Nanobody mutations against Flavobacterium 3-methyl-2-oxobutanoate hydroxymethyltransferase

The surface covered by the nanobody ran from a helical face of the target, across the following loop, and onto neighbouring strands. It offered a patch of leucine, valine, proline and phenylalanine, bordered by polar and charged side chains. The target was 3-methyl-2-oxobutanoate hydroxymethyltransferase from Flavobacterium, possibly a single domain of it. All structures and outcomes here were computed, not measured.

Target sequence: MKKLFFVFFLVTNVIRAQEIEPKNVIENFFNGFHKKDTLALRATTHKDIVMQSVAKTKEGNKVTTESFSNFLKSIKSLPENLVFEERILDYKVQSDGLLAHVWTPYEFYVNGNLSHKGTNSFTLVKEKEQWVIIHIIDTRMR

Starting nanobody: DVQLVESGGGLVQPGGSLRLSCAASESNFFTFIMAWYRQGPGEQRELVAVIFMEGVKFYADSVKGRFTISRDNAKNMVYLLMSNLRPEDTAVYYCNRAGEDPWGQGTQVTVSS

Computed backbone of the complex, before any changes:
Amino acid sequence: MKKLFFVFFLVTNVIRAQEIEPKNVIENFFNGFHKKDTLALRATTHKDIVMQSVAKTKEGNKVTTESFSNFLKSIKSLPENLVFEERILDYKVQSDGLLAHVWTPYEFYVNGNLSHKGTNSFTLVKEKEQWVIIHIIDTRMR
Amino acid sequence: DVQLVESGGGLVQPGGSLRLSCAASESNFFTFIMAWYRQGPGEQRELVAVIFMEGVKFYADSVKGRFTISRDNAKNMVYLLMSNLRPEDTAVYYCNRAGEDPWGQGTQVTVSS
Repeated sequence: MKKLFFVFFLVTNVIRAQEIEPKNVIENFFNGFHKKDTLALRATTHKDIVMQSVAKTKEGNKVTTESFSNFLKSIKSLPENLVFEERILDYKVQSDGLLAHVWTPYEFYVNGNLSHKGTNSFTLVKEKEQWVIIHIIDTRMR
Repeated sequence: DVQLVESGGGLVQPGGSLRLSCAASESNFFTFIMAWYRQGPGEQRELVAVIFMEGVKFYADSVKGRFTISRDNAKNMVYLLMSNLRPEDTAVYYCNRAGEDPWGQGTQVTVSS
């Protein structure tokens, strides 16, 4: 009885750690984003990260790509009294232990005003026993 | 490789108005955040206004209520409508991705009687 209970506890913790870990990386990414902390943001990402957005235009859906380095410089240059919040409405996580995906519907606020809504799609890989984000693509709707 | 072209500057009397325009040579250059900066004689570049991709705006206190930033993502254009201009608004105005290279040549705004 006690030995069986101990083995079940260990297995449960390992499974939860893998599934929670990708979510925790995304939470750290958003915490760094909101604080304009470029070191924290870089720590959550792969060196070859790709960032993209999809937006509706009069000519159809348009995909844009922004370098992560340019994104970081933009965030660092913003004034301190410009406060923004990406409010995550849900986290849907899938993982096989090497690859993970996190789907996050969101609302984006600037100084308390709703700017837009959308969904983020994050792809993570495990590198040196650490989950890191390698691809972000989002949708942006009014 | 990317060229930013600011235009619409000029000489105007105090209380006047101008509309500045900014164009980029590549359609994917205008990103999440675009901004207007200005640099007066002997001064460092300072932020004037910020606009997010979805249209939310932020202004420096010195121009709030007088200036309006806008963007047309389909045309890759960013604008700055300046109203009730003052002599202290005299500067070269630049549009940019929040302070990154590349910078354009800027457009001169001079407010003088």

Numbering is sequential along each chain, not by an antibody scheme, and residues belong to the binder unless marked as the target's. At the start, F32 in CDR1 lay against target F33, F108 and R140. In CDR2, F52 met target L82, F108 and V110, while F58 covered the target loop at P79, N81 and L82. From CDR3, E100 hydrogen-bonded to target S74. This design was the first lead.

Trial 1. It would seem that F32L with E54D left predicted affinity lower. F32 had supplied a ring to the target's aromatic patch, and E54 had hydrogen-bonded to target H116. Smaller side chains may have fallen short of these partners, but the variant could not be placed reliably. Neither mutation was kept.

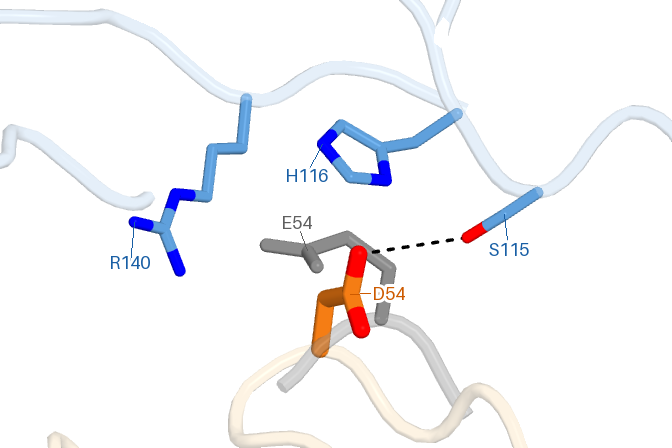
E54D near target S115, H116 and R140, with the old side chain gray, the new one orange and target residues blue. Each close-up shows one of several predicted models, with close polar atoms joined by dashes; the discussion ignores those that don't recur across predictions.

Trial 2. Tried T31S with F58W; binding held about steady, per model. Lacking threonine's methyl group, S31 only grazed target E66. W58 kept the contacts with target P79, N81 and L82 and added a hydrogen bond to N81. Elsewhere, F30 reached target T64 and E100 hydrogen-bonded to target N70. These additions brought no clear benefit, and the current lead stayed.

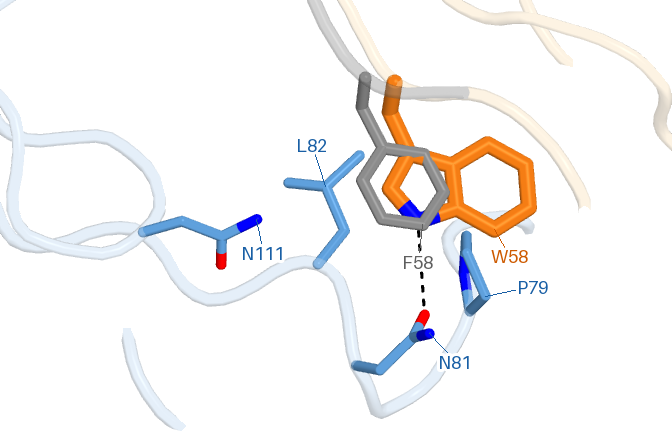
F58W beside target P79, N81 and L82.

Trial 3. With F52W and G99K, the binder was predicted to bind about as before. F52 had rested against target L82, F108 and V110, whereas G99 had only brushed target S77. Tryptophan preserved aromatic character, but the variant's placement was too uncertain to show how either larger side chain fitted. The pair was not adopted.

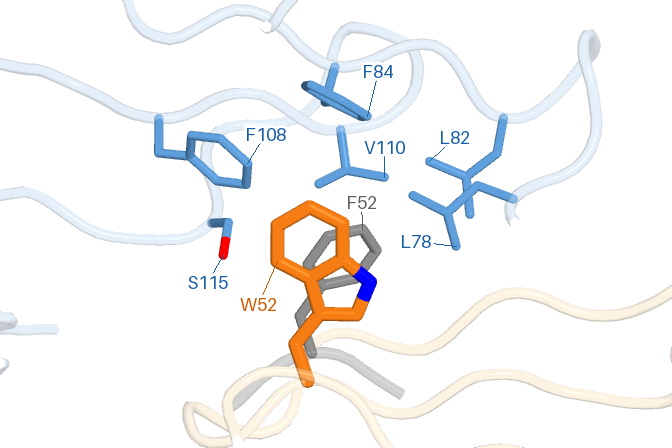
F52W among target L78, L82, F108 and V110.

Trial 4. The I33V and E54R mutant looked like a step backward in the predictions. I33 had touched target L78, and E54 had lain against target H116 and R140. Valine shortened a hydrophobic side chain, and arginine may have been repelled by target R140. No dependable binding geometry emerged to check either idea, and both were dropped.

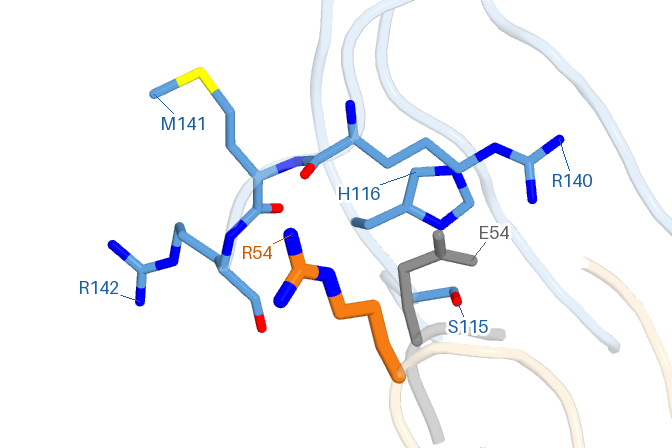
E54R near target H116, R140 and R142.

Trial 5. Binding-wise, the V50D and F52H variant was predicted to be impaired. Both original residues had contacted target L82, with F52 also reaching target F108 and V110. A charge and a polar ring probably suited that greasy surface poorly, although the new contacts could not be established. The current lead was unchanged.

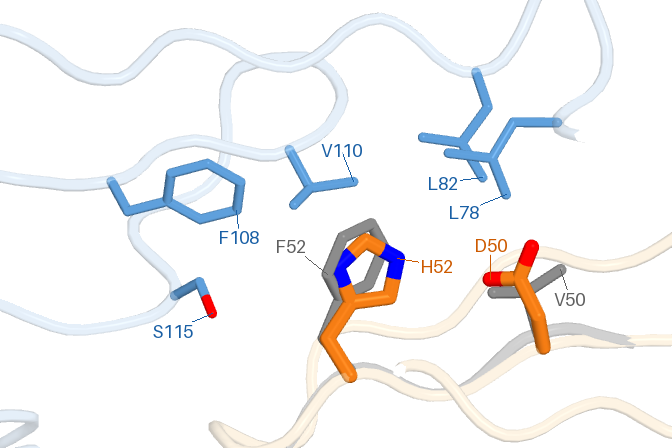
F52H and V50D, laid onto the earlier design's pose, near target L78, L82, F108 and V110.

Trial 6. It would seem that T31S with G55F left predicted affinity far higher. G55 had made no consistent contact, but F55 lay against target H116, R140 and R142, whose flat side chains can pair well with an aromatic ring. S31 only skimmed target E66. The binder also shifted: F32 and F52 left target F108, V50 left target L82, F32 gained target E66 and F71, and I33 gained target S74. The new ring was a plausible cause, though neither mutation was tested alone. This variant became the current lead.

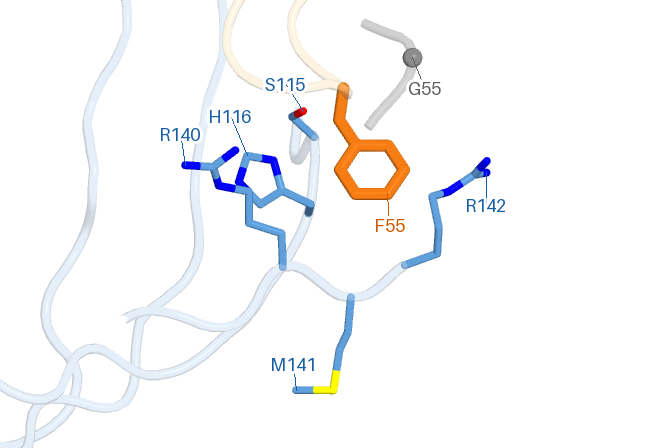
G55F beside target H116, R140 and R142.

Trial 7. Tried F52I with F55L; binding dropped sharply, per model. In the shifted lead, F52 had nestled against target F33, I75 and L78, whereas I52 reached only target L82. L55 kept target H116 and R142 but lost R140, and M53 came away from target F33. The smaller aliphatic groups apparently could not cover what the rings had covered, and both phenylalanines stayed.

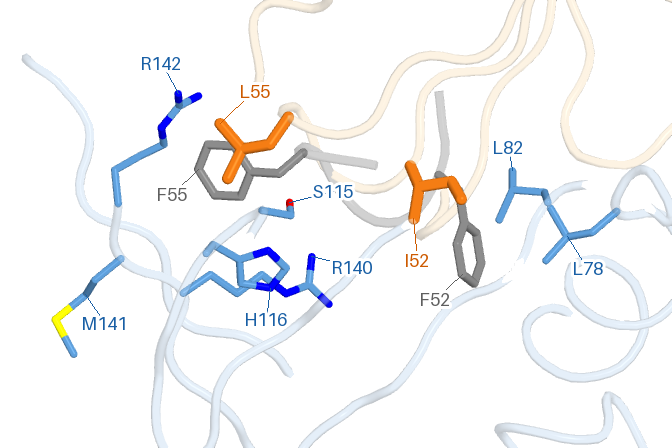
F55L and F52I with target L78, L82, H116, R140 and R142.

Trial 8. With V56G and F58G, the binder was predicted to bind far less readily. V56 had contacted target L82, F108 and V110, while G56 offered only a backbone hydrogen bond to target S115. G58 lost hold of the target loop. The binder shifted and F52 picked up target F108 and V110, which apparently did not make up for the missing hydrophobic side chains. Both mutations were discarded.

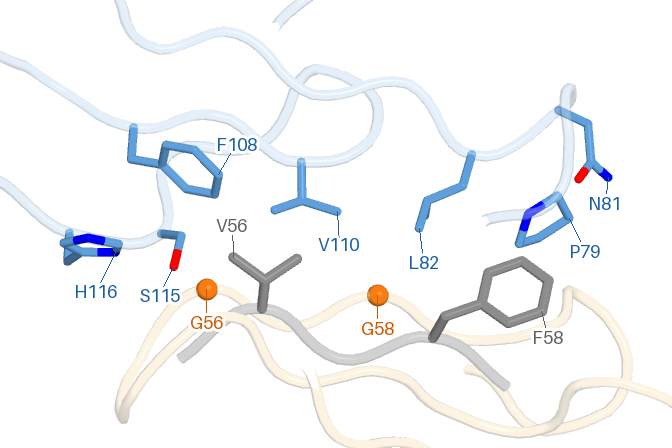
V56G and F58G with target P79, N81, L82, F108, V110 and S115.

Trial 9. The I33W and F58T mutant looked like a setback for modelled binding. W33 kept target S74 and added L78, and binder A74 gained target T57. T58 retained target P79 and L82 but lost N81. Thinner coverage of the loop may have outweighed the gains, or tryptophan may have fitted awkwardly against the helix. The current lead stood.

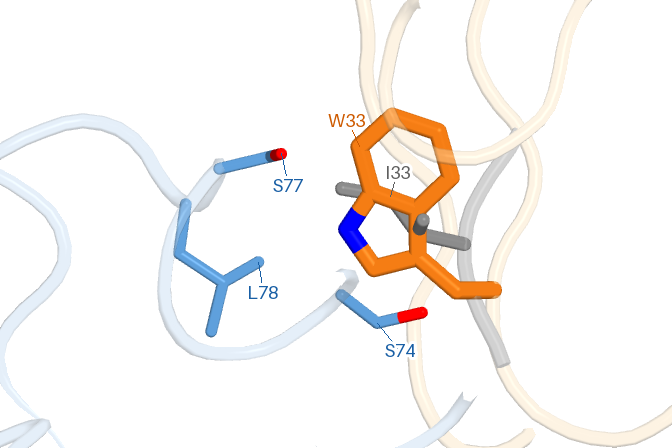
I33W near target S74, S77 and L78.

Trial 10. Binding-wise, the F30M and F52R variant was severely impaired in the predictions. F30 had made no lasting contact, whereas F52 had occupied the nonpolar site formed by target F33, I75 and L78. Burying a charge there seemed the likelier problem, but the mutations were not separated and the variant had no trustworthy placement. Neither was kept.

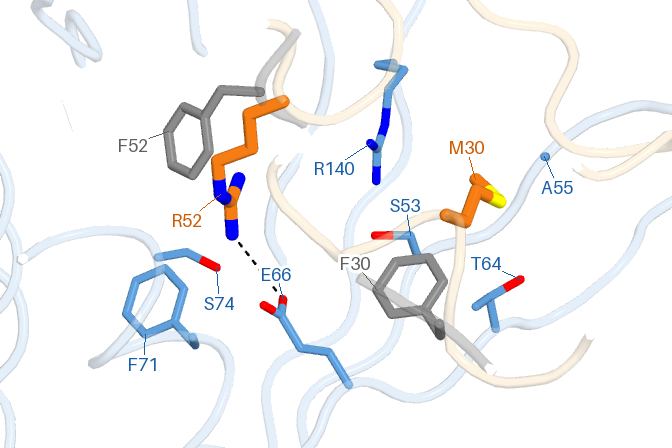
F52R and F30M with target T64, E66, F71, S74 and R140.

Trial 11. It would seem that F30G with V56W left computed affinity far lower. G30 made only glancing contact with target E66. W56 kept target L82 and V110 but lost F108, while F58 lost target N81 and L82, and M53 lost target F33. Despite gains elsewhere, including F52 against target F108, the bulky indole may have disturbed its neighbours' fit. The current lead remained.

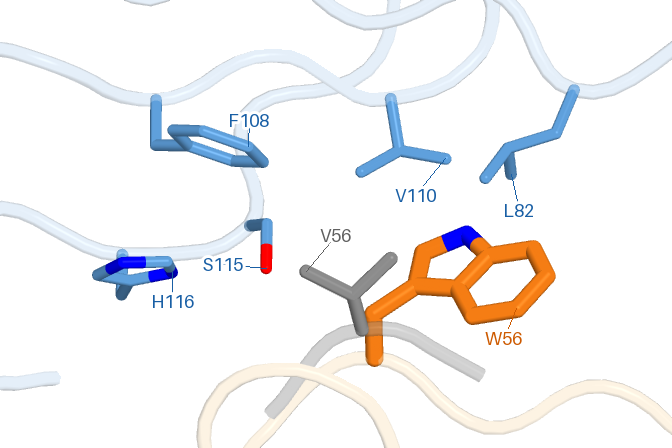
V56W beside target L82, F108 and V110.

Trial 12. Tried F32H with F58V; binding dropped, per model. H32 preserved the contacts with target M51, E66 and F71 and added hydrogen bonds to target E66 and R140. V58, like threonine earlier, lost target N81. The new bonds may not have repaid the cost of stripping water from polar groups, or of removing the ring at 58. The pair was set aside.

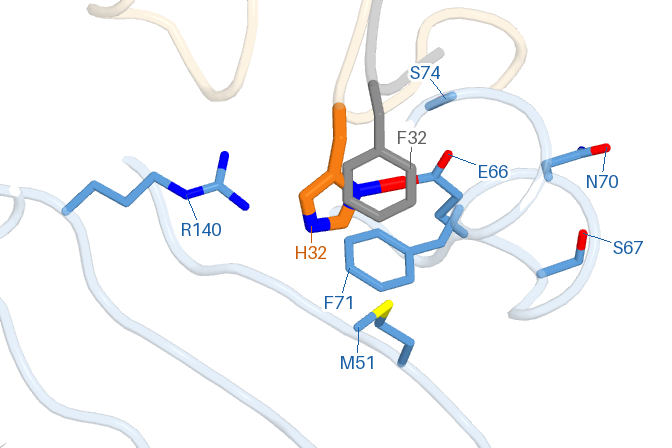
F32H among target M51, E66, F71 and R140.

Trial 13. With I33R and V56L, the binder was expected to bind much less readily. R33 kept target S74 and hydrogen-bonded to target S77. L56 held target V110 but traded L82 and F108 for F84, and F58 again lost target N81 and L82. The echo of V56W suggested that position 56 had little spare room, though arginine may also have contributed. Neither mutation went forward.

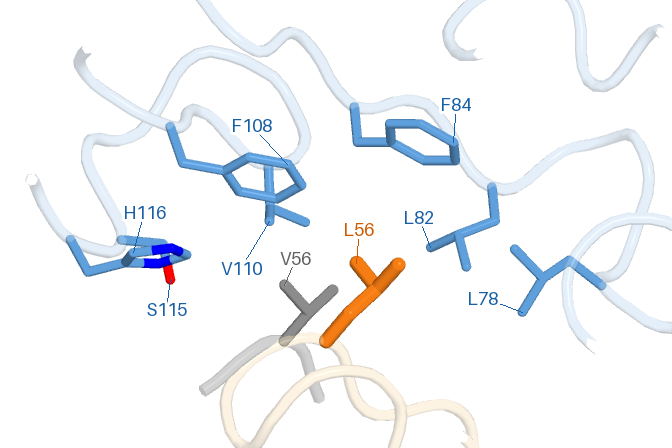
V56L among target L82, F84, F108 and V110.

Trial 14. The F32L and I33M mutant looked like an improvement in predicted binding. L32 gave up target M51 but kept E66 and F71. M33 retained target S74 and extended to L78, perhaps because its flexible, unbranched chain could follow the surface. W33 had reached the same residues, so contact alone was not a full explanation. F32L had also fared differently in trial 1, with another partner and before the binder shifted. Both mutations entered the current lead.

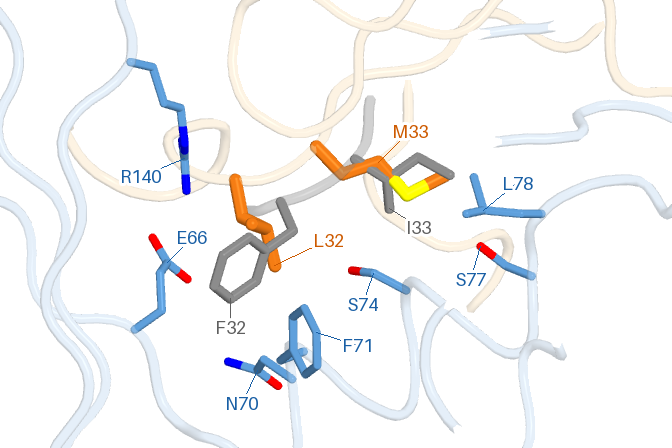
F32L and I33M with target E66, F71, S74 and L78.

Trial 15. Binding-wise, the F55H and F58W variant was essentially unchanged, as modelled. H55 stayed against target H116 and R142, losing R140 but forming a hydrogen bond to R142. W58 kept the loop contacts and again hydrogen-bonded to target N81. The polar gains may have balanced the smaller ring at 55. The current lead was retained.

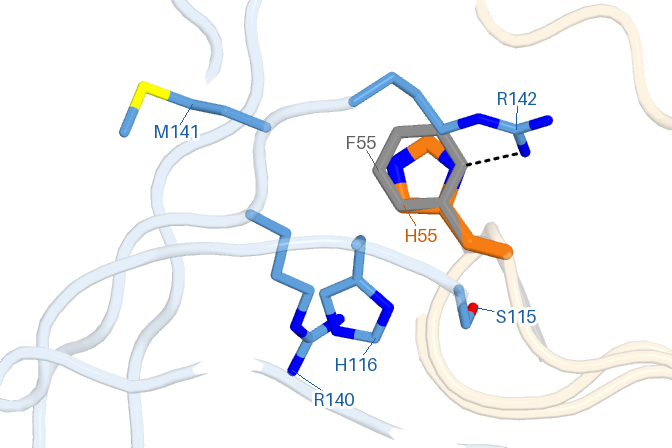
F55H near target H116, R140 and R142.

Trial 16. It would seem that L32F with F55Y left predicted affinity lower. F32 met target E66 and F71 just as leucine had, and Y55 kept target H116, R140 and R142. Elsewhere, R97 gained contact with target N70. The contacts did not explain the decline, and L32 and F55 stayed.

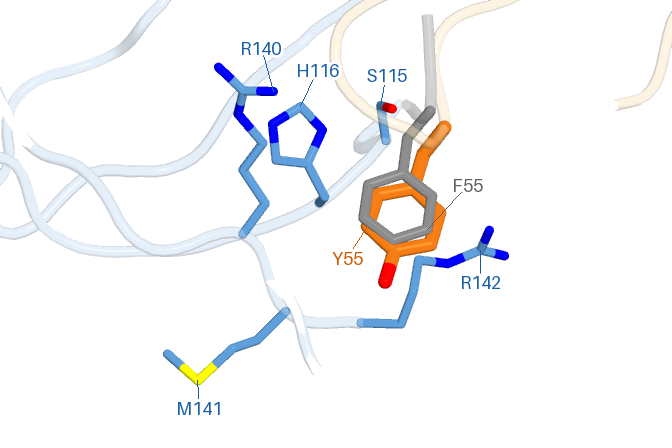
F55Y beside target H116, R140 and R142.

Trial 17. Tried V50L with F58W; binding rose, per model. V50 had scarcely reached target L78, whereas the longer L50 settled against target L78 and P79. W58 lay against target P79 and L82 and met N81 through a hydrogen bond, while A98 gained target K73. Since F58W had appeared earlier in neutral pairs, leucine's reach plausibly mattered, alone or together with the indole. Both mutations were kept.

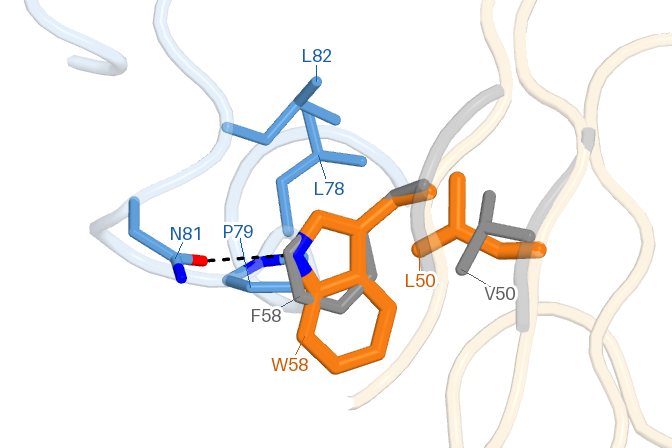
F58W and V50L with target L78, P79, N81 and L82.

The trial 17 design was the best overall, carrying T31S, F32L, I33M, V50L, G55F and F58W. Its predicted binding was far better than that of the starting nanobody, and its interface was modelled with confidence.

Final nanobody: DVQLVESGGGLVQPGGSLRLSCAASESNFFSLMMAWYRQGPGEQRELVALIFMEFVKWYADSVKGRFTISRDNAKNMVYLLMSNLRPEDTAVYYCNRAGEDPWGQGTQVTVSS

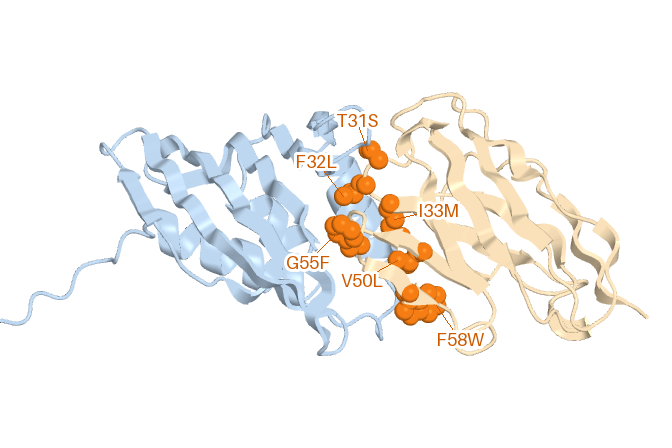
The whole final complex, with the target pale blue, the binder pale orange and side chains that differ from the start as orange spheres.

The predictions favored a largely hydrophobic interface centred on CDR2, although paired mutations left each individual preference an inference. Phenylalanine suited position 52, against target F33, S74, I75 and L78, and position 55, against target H116, R140 and R142, where histidine also seemed tolerable. M53 spanned target F33, F108 and R140, and a compact valine at 56 fitted target L82, F108 and V110. The target loop from L78 to L82 was best served by leucine at 50 and a large aromatic at 58, supported by framework L47.

In CDR1, the favored combination was leucine at 32, against target E66 and F71, with flexible methionine at 33, against target S74 and L78. Polar contacts completed the site: S31 hydrogen-bonded to target E66, R97 did so to target N70, and E100 formed a salt bridge with target K73.

The changes to avoid, by these predictions, were charges at 50 or 52, loss of the large ring at 52 or 58, and either shrinking or enlarging V56. Pairs containing leucine or tyrosine at 55, valine, tryptophan or arginine at 33, or a replacement for E54 also fared worse. Extra hydrogen bonds did not reliably help, and the one added at 58 was favored only where the surrounding hydrophobic contacts were preserved and extended.